Researcher: What is the target, and where does the binder sit?

Modeller: It is a bacterial CENP-V/GFA domain-containing protein, possibly just one domain of it. The site spans strands and loops, with aromatic side chains among charged ones. All structures and outcomes here come from computation, not experiment.

Researcher: The target sequence is: MHRGSCLCGIVTFEIEGDLQAPDACHCSKCRKQSGHFFASTDVPRRDITIYGGEHVTWYQSSEKVRRGFCAICGSSLFWDPPHRDWIAVAMGAFDSPTETKLKMHIFVADKGDYYDITDKLPQNEQ

The starting binder, a 66-residue minibinder, is: GRLAEFEAIVDEVKRAARNGDDDDERFDELFRRLREIAEEADDDDPEEREYMYNQIETVEKFALGQ

The predicted pose of the binder on its target:
């Protein structure tokens, strides 16, 4: 069982089972919404329970994806493709320990110029 | 070869998504084939299999419009 929350605590969640290793998305949408690259883990919808979900604001960032953040404190929490059976949860929202390590970087063609990736993890351009 | 077929399907998904040809049934078939190819990857080449799974994850998010 893994738990997490937004900064102010009004939105919380519980996830059954072990977490998948997260990826880090460097695309411009992720950087603009989260303030930097967005590290997330994909979670089966049946495994997550969200409390205080009425305080999540959803922004439709593409035809098929909405992004959820706390209406009170602004924490980026969810990347949600509603027609899939999974939802991505921000790694920064989890209470420690997550028992995970970052596995890869994605969309690095859109990476911000203000930082370098210095680890040896796989990188996908798009 | 197996890798060449895999990469051609990845390119087709990207082309279709970029052009707005995003029929869910067509994408489901393409992703089913990608996963099938990745599962057939040689156990003696774990780097190729890992590459394929990483590509599948990324191209799905590309198709969803991250």
């Amino acid at each position: 069982m893994h738990r997490g929350s937004c900064l102010c605590g009004i939105v919380t969640f519980e996830i059954e089972g072990d977490l998948q290793a997260p990826d880090a998305c460097h695309c411009s949408k992720c950087r603009k919404q989260s303030g930097h690259f967005f590290a997330s883990t994909d979670v089966p919808r049946r495994d997550i329970t969200i409390y205080g979900g009425e305080h999540v604001t959803w922004y439709q960032s593409s035809e098929k994806v909405r992004r959820g953040f706390c209406a009170i404190c602004g924490s980026s929490l969810f990347w949600d493709p509603p027609h899939r059976d999974w939802i991505a949860v921000a790694m920064g929202a989890f209470d420690s320990p997550t028992e995970t390590k970052l596995k890869m970087h994605i969309f690095v063609a859109d990476k911000g110029d203000y930082y370098d990736i210095t680890d040896k993890l796989p990188q996908n351009e798009q | 070869g197996r890798l060449a077929e895999f990469e051609a399907i990845v390119d087709e998904v990207k082309r279709a998504a970029r052009n707005g040809d995003d029929d869910d049934e067509r994408f489901d078939e393409l992703f089913r084939r990608l996963r099938e190819i990745a599962e057939e990857a040689d156990d003696d080449d774990p780097e190729e299999r890992e590459y394929m799974y990483n590509q599948i994850e990324t191209v799905e998010k590309f198709a969803l419009g991250q």

Which part makes contact?

Modeller: Mostly its third helix and tail. As we go, substituted residues are the binder's, and the partners they touch are the target's.

Researcher: The first step is F27L+E50Q+E60R+G65L. Phe27 grazes Lys64, Glu50 has no steady partner, Glu60 forms a salt bridge with Arg84, and Gly65's backbone hydrogen-bonds to Lys29. Is binding lost?

Modeller: Yes, predicted binding declines sharply, with no reliable placement of the binder. Arginine at 60 may repel the target's Arg84, and leucine may crowd the space around glycine, but neither is tested alone.

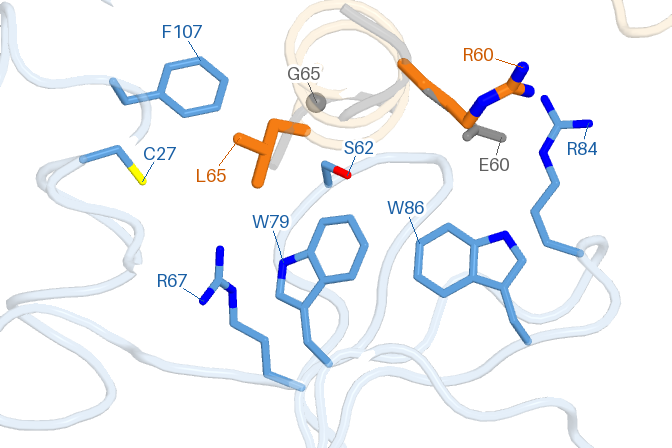
G65L and E60R near the target's Arg67, Trp79 and Arg84, with old side chains gray, new ones orange and target residues blue. Dashes in these pictures mark polar contacts in a single prediction; the discussion ignores those that don't recur across predictions.

Researcher: Next is D22H+E60I+L64Q+Q66L. Asp22 touches Lys64 and lies near the like-charged Glu63. Glu60 pairs with Arg84, Leu64 rests against Lys64, Trp79, Pro81 and Trp86, and Gln66 against Cys27 and Phe107. Does the binder attach better?

Modeller: No, it is predicted to attach less well. Leu66 keeps those neighbours, but His22 only brushes Lys64 and Ile60 loses the salt bridge. Gln64 hydrogen-bonds to His83 yet retains only Trp79 of leucine's packing partners, probably a poor trade on a largely nonpolar patch.

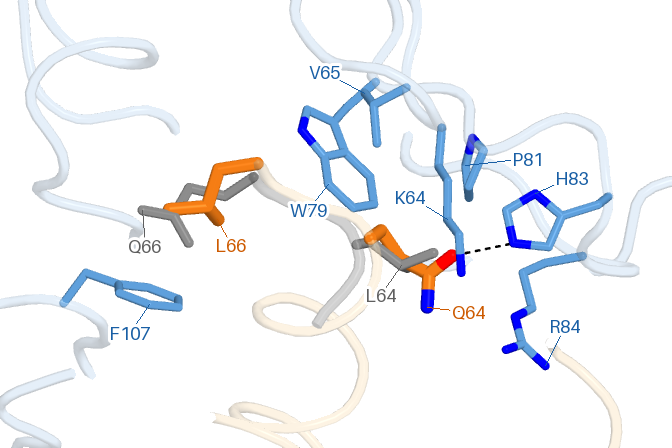
Q66L and L64Q with the target's Trp79, His83 and Phe107.

Researcher: Consider R18L+D22N+K61L+L64Y. Arg18 skims Gln126, Asp22 touches Lys64, and Leu64 sits on the tryptophan patch. Lys61 bridges Asp23 and Asp42 while lying against Trp79, Trp86 and Phe107. Is this a stronger binder?

Modeller: No, it is predicted to be much weaker, and its position is uncertain. Lysine offers a greasy stem for the rings and a charged tip for the acids; leucine can supply only the greasy part, which may contribute.

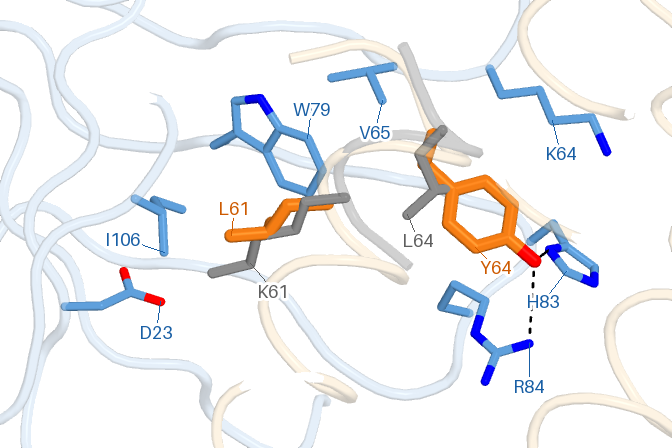
L64Y and K61L with the target's Asp23, Trp79 and Arg84.

Researcher: In R18Q+N54F+E57Y+E60K, Arg18 is marginal and Glu60 pairs with Arg84. Asn54 touches Met104 and Asn124. Glu57 touches Met104 and bridges to Lys103, but sits near the acidic Asp23 and Asp42. Any binding penalty?

Modeller: Yes, a large predicted penalty, and no dependable complex. Both glutamates' salt bridges are removed, and a positive charge again replaces the partner of the target's Arg84, a plausible cause.

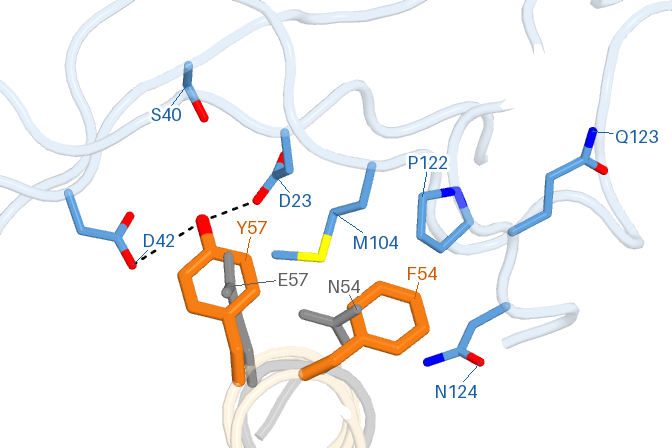
E57Y and N54F with the target's Asp42, Met104 and Asn124.

Researcher: Take K14M+E50H+E57K+L64I. Lys14 grazes Gln126, Glu50 is free, Glu57 pairs with Lys103, and Leu64 adds a backbone hydrogen bond to Ser62 to its packing. Would this be preferred over the working design?

Modeller: No, the working design, still the original, is predicted to bind better. Met14 leans on Gln126, but Lys57 gives up Lys103 and hardly reaches Asp42. Ile64 stays on the tryptophans without the Ser62 bond, perhaps because its branching shifts the helix end.

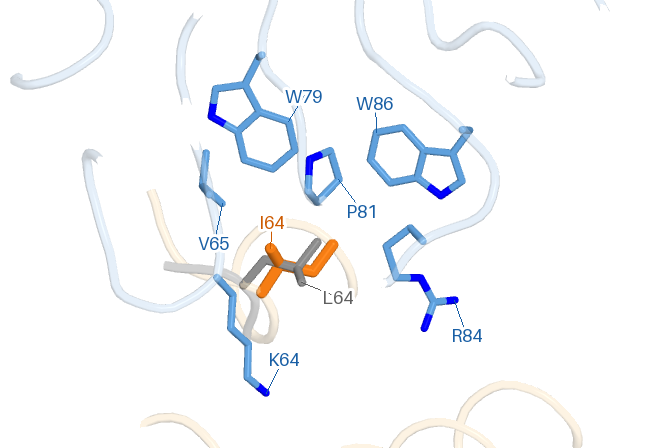
L64I with the target's Trp79, Pro81 and Trp86.

Researcher: What about T58F+E60Y+F62W+G65W? Thr58 fits against Ile106, Phe107 and Asn124, and Phe62 against Phe107 and Gln126. Glu60 holds Arg84, and Gly65 holds Lys29. Does binding drop?

Modeller: Yes, steeply in the prediction, which finds no convincing arrangement. Every replacement is a larger aromatic residue, so overcrowding is a reasonable guess.

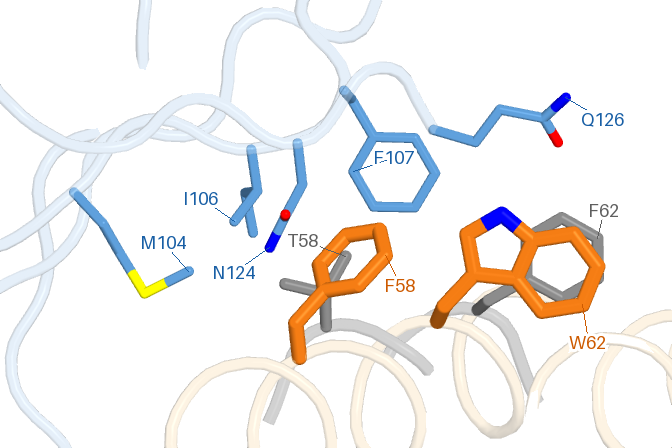
T58F and F62W with the target's Ile106, Phe107 and Gln126.

Researcher: Now K14H+E40Q+A41V+E57R. Lys14 skims Gln126, Glu40 and Ala41 have no steady partners, and Glu57 lies between Lys103 and the two aspartates. Is attachment better than before?

Modeller: Yes, it is predicted to attach better, so all four substitutions enter the working design. Arg57 bridges to Asp42 and lies against Trp86, while His14 hydrogen-bonds to Gln126's backbone. Gln40 and Val41 stay free. The binder's Asn54 now bonds to Lys103, though it and Thr58 lose hydrogen bonds to Asn124. Turning repulsion into attraction likely helps, with arginine perhaps reaching where lysine did not, but the credit cannot be divided.

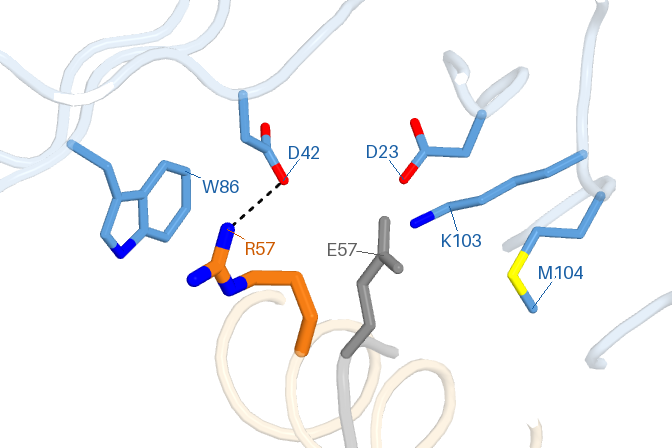
E57R with the target's Asp23, Asp42, Trp86 and Lys103.

Researcher: Then comes A17V+D24M+E29D+F62Y. Ala17 and Glu29 make no steady contact, Asp24 bridges to Lys64, and Phe62 rests on Phe107 and Gln126. Is this variant stronger?

Modeller: Yes, it is predicted to be stronger and becomes the working design. Met24 lies against Lys64, Tyr62 keeps phenylalanine's partners, and Val17 and Asp29 remain free. Elsewhere, the binder's Asp28 bridges to Arg84 and Glu60 hydrogen-bonds to Trp86, while Arg18 and Gly65 lose hydrogen bonds. A subtly better seating may be responsible; the contacts single out no substitution.

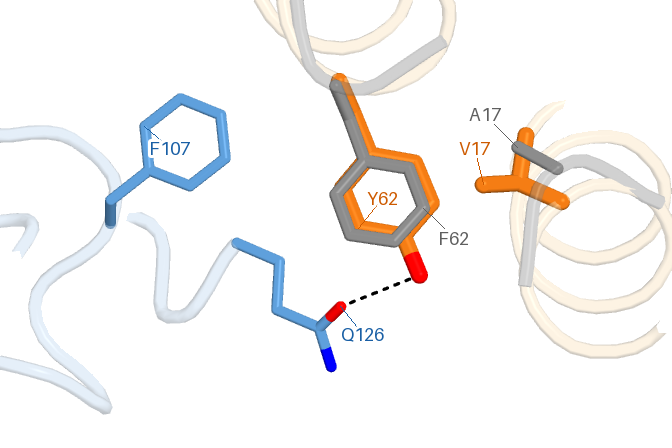
F62Y and A17V with the target's Phe107 and Gln126.

Researcher: In D28G+Q55R+E60T+L64E, Asp28 and Glu60 both pair with Arg84, Gln55 hydrogen-bonds to Asn124, and Leu64 covers the tryptophan patch. Is there a penalty?

Modeller: Yes, a heavy one is predicted, with no trustworthy docking. The target's Arg84 loses both acidic partners, and putting a charge on the nonpolar patch is probably costly too.

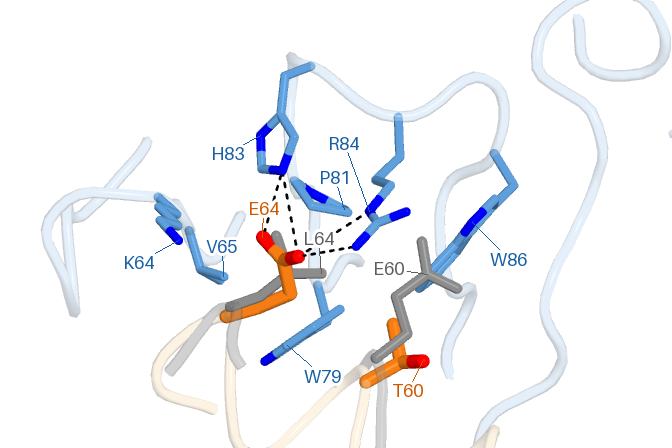
L64E and E60T with the target's Trp79, Arg84 and Trp86.

Researcher: Next, H14T+N54Q+Y62V+L64N. His14 now only brushes Gln126, Asn54 touches Lys103 and Met104, Tyr62 meets Phe107, and Leu64 meets the tryptophans. Would this be preferred?

Modeller: No, the working design is expected to bind far better, and the variant cannot be placed reliably. Valine and asparagine likely cover too little of the target's aromatic surface.

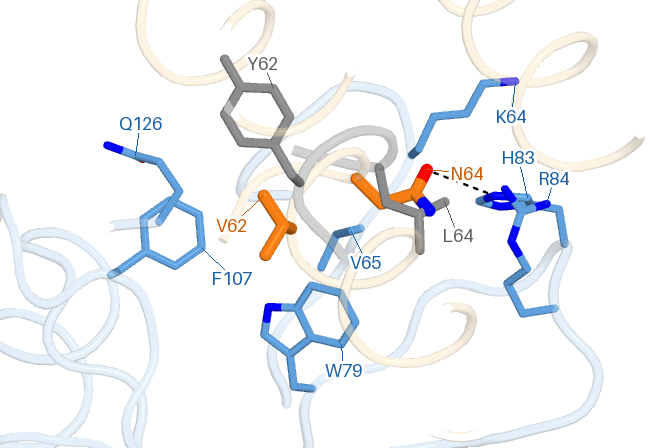
L64N and Y62V with the target's Trp79, Phe107 and Gln126.

Researcher: Consider D28E+R57K+E60D+Q66K. Asp28 and Glu60 hold Arg84, Arg57 holds Asp42, and both Arg57 and Glu60 touch Trp86. Gln66 touches Cys27, Lys29 and Phe107, with backbone bonds to Ser61 and Arg67. Is binding lost?

Modeller: Yes, predicted binding falls greatly. Lys57 and Asp60 keep their salt bridges but leave Trp86, and Lys57 sits near the like-charged Lys103. Glu28 disengages, and Lys66 shifts toward Cys25 and Trp79 without those backbone bonds. Length and shape seem to matter alongside charge.

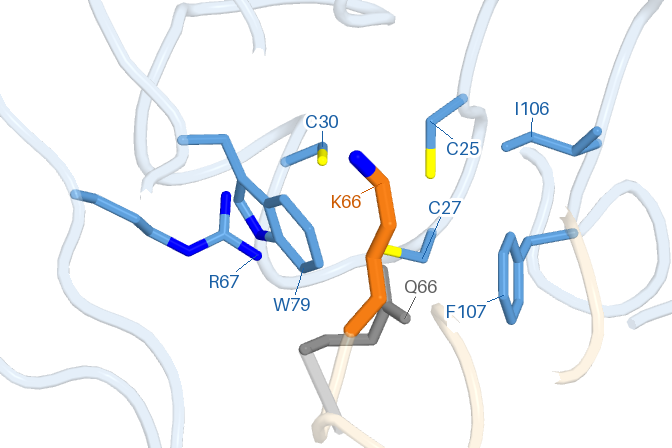
Q66K with the target's Cys25, Trp79 and Phe107.

Researcher: Take D22G+Q55E+K61L+L64A. Asp22 is near Glu63, Gln55 bonds to Asn124, Lys61 bridges both aspartates, and Leu64 lies on the tryptophans. Does it attach better?

Modeller: No, predicted attachment is far poorer, with no credible binding geometry. Losing lysine's charge and most of leucine's bulk probably outweighs any relief from repulsion by the target's Glu63.

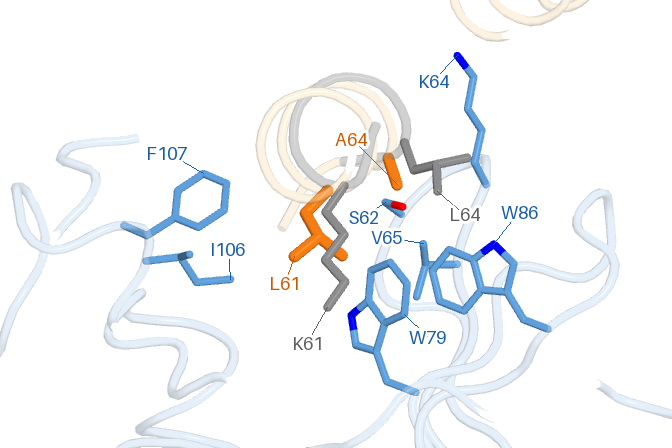
L64A and K61L with the target's Trp79, Trp86 and Phe107.

Researcher: In D22S+F31Y+Q55H+K61Q, Asp22 neighbours Glu63, Phe31 grazes Arg84, Gln55 bonds to Asn124, and Lys61 spans the acids and rings. Is it a stronger binder?

Modeller: No, it is predicted to be much weaker. Ser22 is free, and Tyr31 and His55 make only glancing contact. Gln61 still touches Trp79 and Phe107 but has neither salt bridge. The binder's Arg57 picks up Asp23, apparently not enough to compensate.

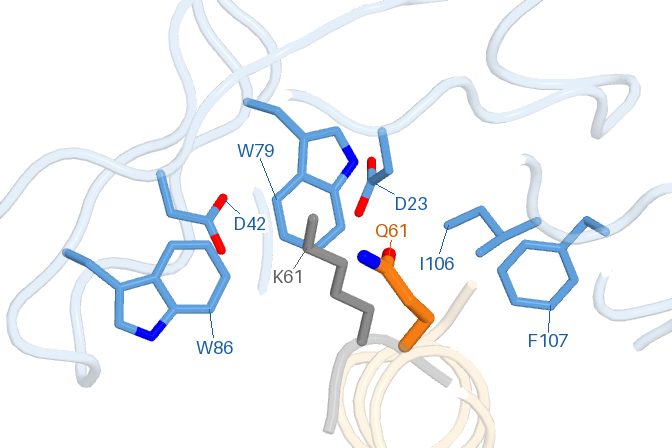
K61Q with the target's Asp23, Asp42 and Trp79.

Researcher: Now D22Q+M24T+R57A+G65N. Asp22 is near Glu63, Met24 rests on Lys64, Arg57 engages Asp42 and Trp86, and Gly65 skims Ser62, Val65 and Trp79. Any penalty?

Modeller: Yes, a large one in the prediction. Asn65 gains hydrogen bonds to Lys29 and Arg67, but Gln22 hardly touches, and Thr24 and Ala57 lose their partners. The binder's Glu60 also leaves Trp86, and Asp28 leaves Arg84. Those losses likely exceed the gain.

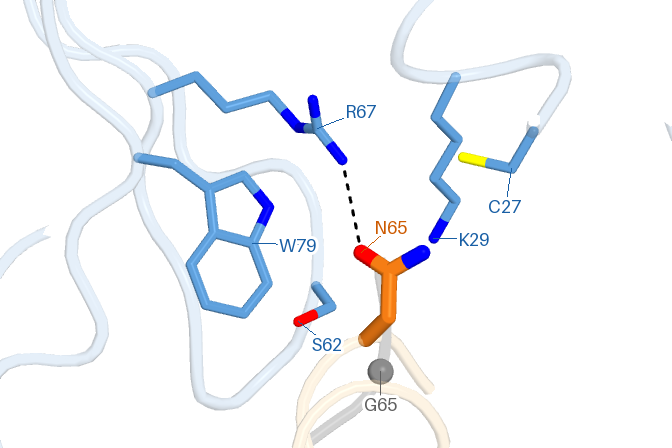
G65N with the target's Lys29, Arg67 and Trp79.

Researcher: What of D22E+R57D+Y62F+L64M? Asp22 neighbours Glu63, Arg57 pairs with Asp42, Tyr62 meets Phe107 and Gln126, and Leu64 covers the tryptophans. Would it be preferred?

Modeller: No, the working design is predicted to bind much better. Glu22 stays near Glu63, Phe62 keeps tyrosine's contacts, and Met64 keeps most of leucine's. Asp57 loses Asp42 and Trp86, making an acid in this acidic region the likeliest cause.

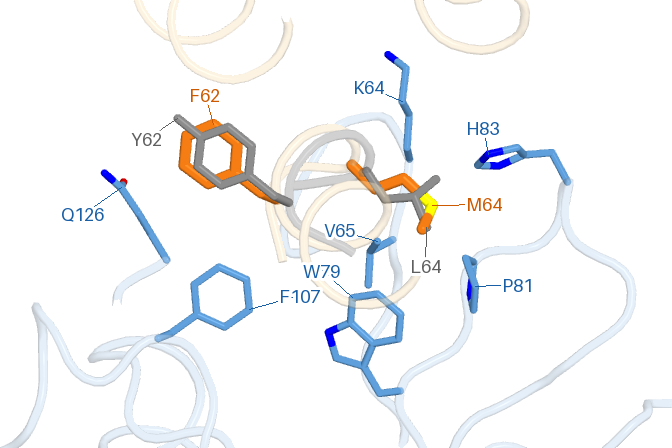
L64M and Y62F with the target's Trp79, His83 and Phe107.

Researcher: And D22N+R57F+Y62M+L64V? Again Asp22 is near Glu63, Arg57 holds Asp42, Tyr62 touches Phe107, and Leu64 touches the tryptophans. Does binding decline?

Modeller: Yes, a severe decline is predicted, and the complex is uncertain. Phenylalanine cannot form arginine's salt bridge, and valine may be too short to replace leucine.

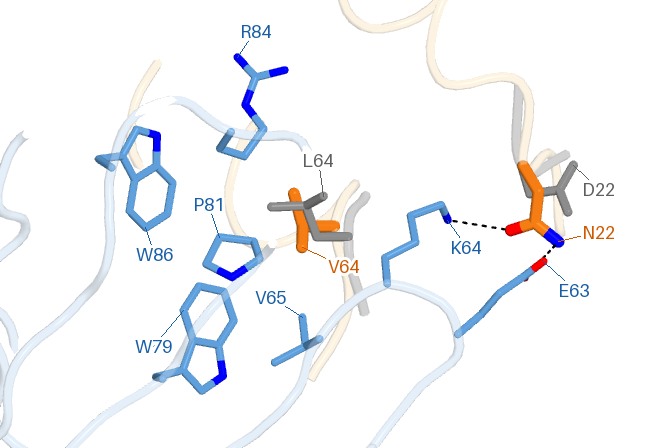
L64V and D22N with the target's Glu63, Trp79 and Trp86.

Researcher: Which design is best overall?

Modeller: The one carrying K14H+A17V+D24M+E29D+E40Q+A41V+E57R+F62Y. It is predicted to bind far better than the start, with a confidently modelled interface.

Its sequence is: GRLAEFEAIVDEVHRAVRNGDDDMERFDDLFRRLREIAEQVDDDDPEEREYMYNQIRTVEKYALGQ

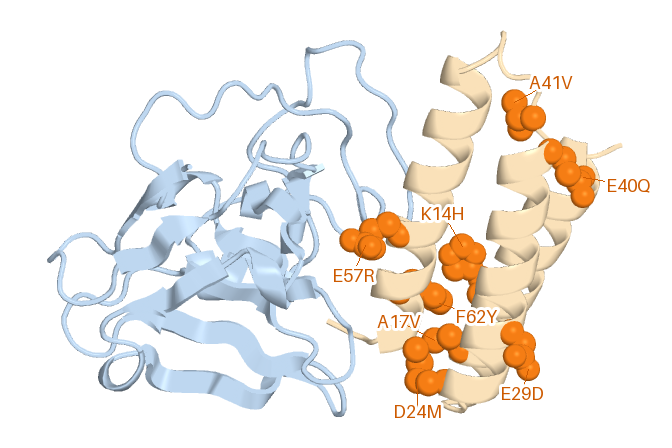
The whole final complex, target pale blue and binder pale orange, with side chains that differ from the start as orange spheres.

Researcher: What does this target want from a binder?

Modeller: The predictions favor a helix that matches charges while covering aromatic rings. On the binder, that means Lys61 for the target's Asp23 and Asp42, Arg57 for Asp42 and Trp86, and Glu60, supported by Asp28, for Arg84. They favor Leu64 on the target's Trp79, Pro81 and Trp86, an aromatic residue at 62 against Phe107, and compact Thr58 against Ile106. The binder's Asn54, Gln55 and Gln66 add hydrogen bonds around the edge.

Since substitutions always come in groups, each preference is an inference. Still, the predictions argue against removing the charge at 61, reversing it at 60, placing an acid at 57, making 64 small or polar, or crowding the interface with several large rings.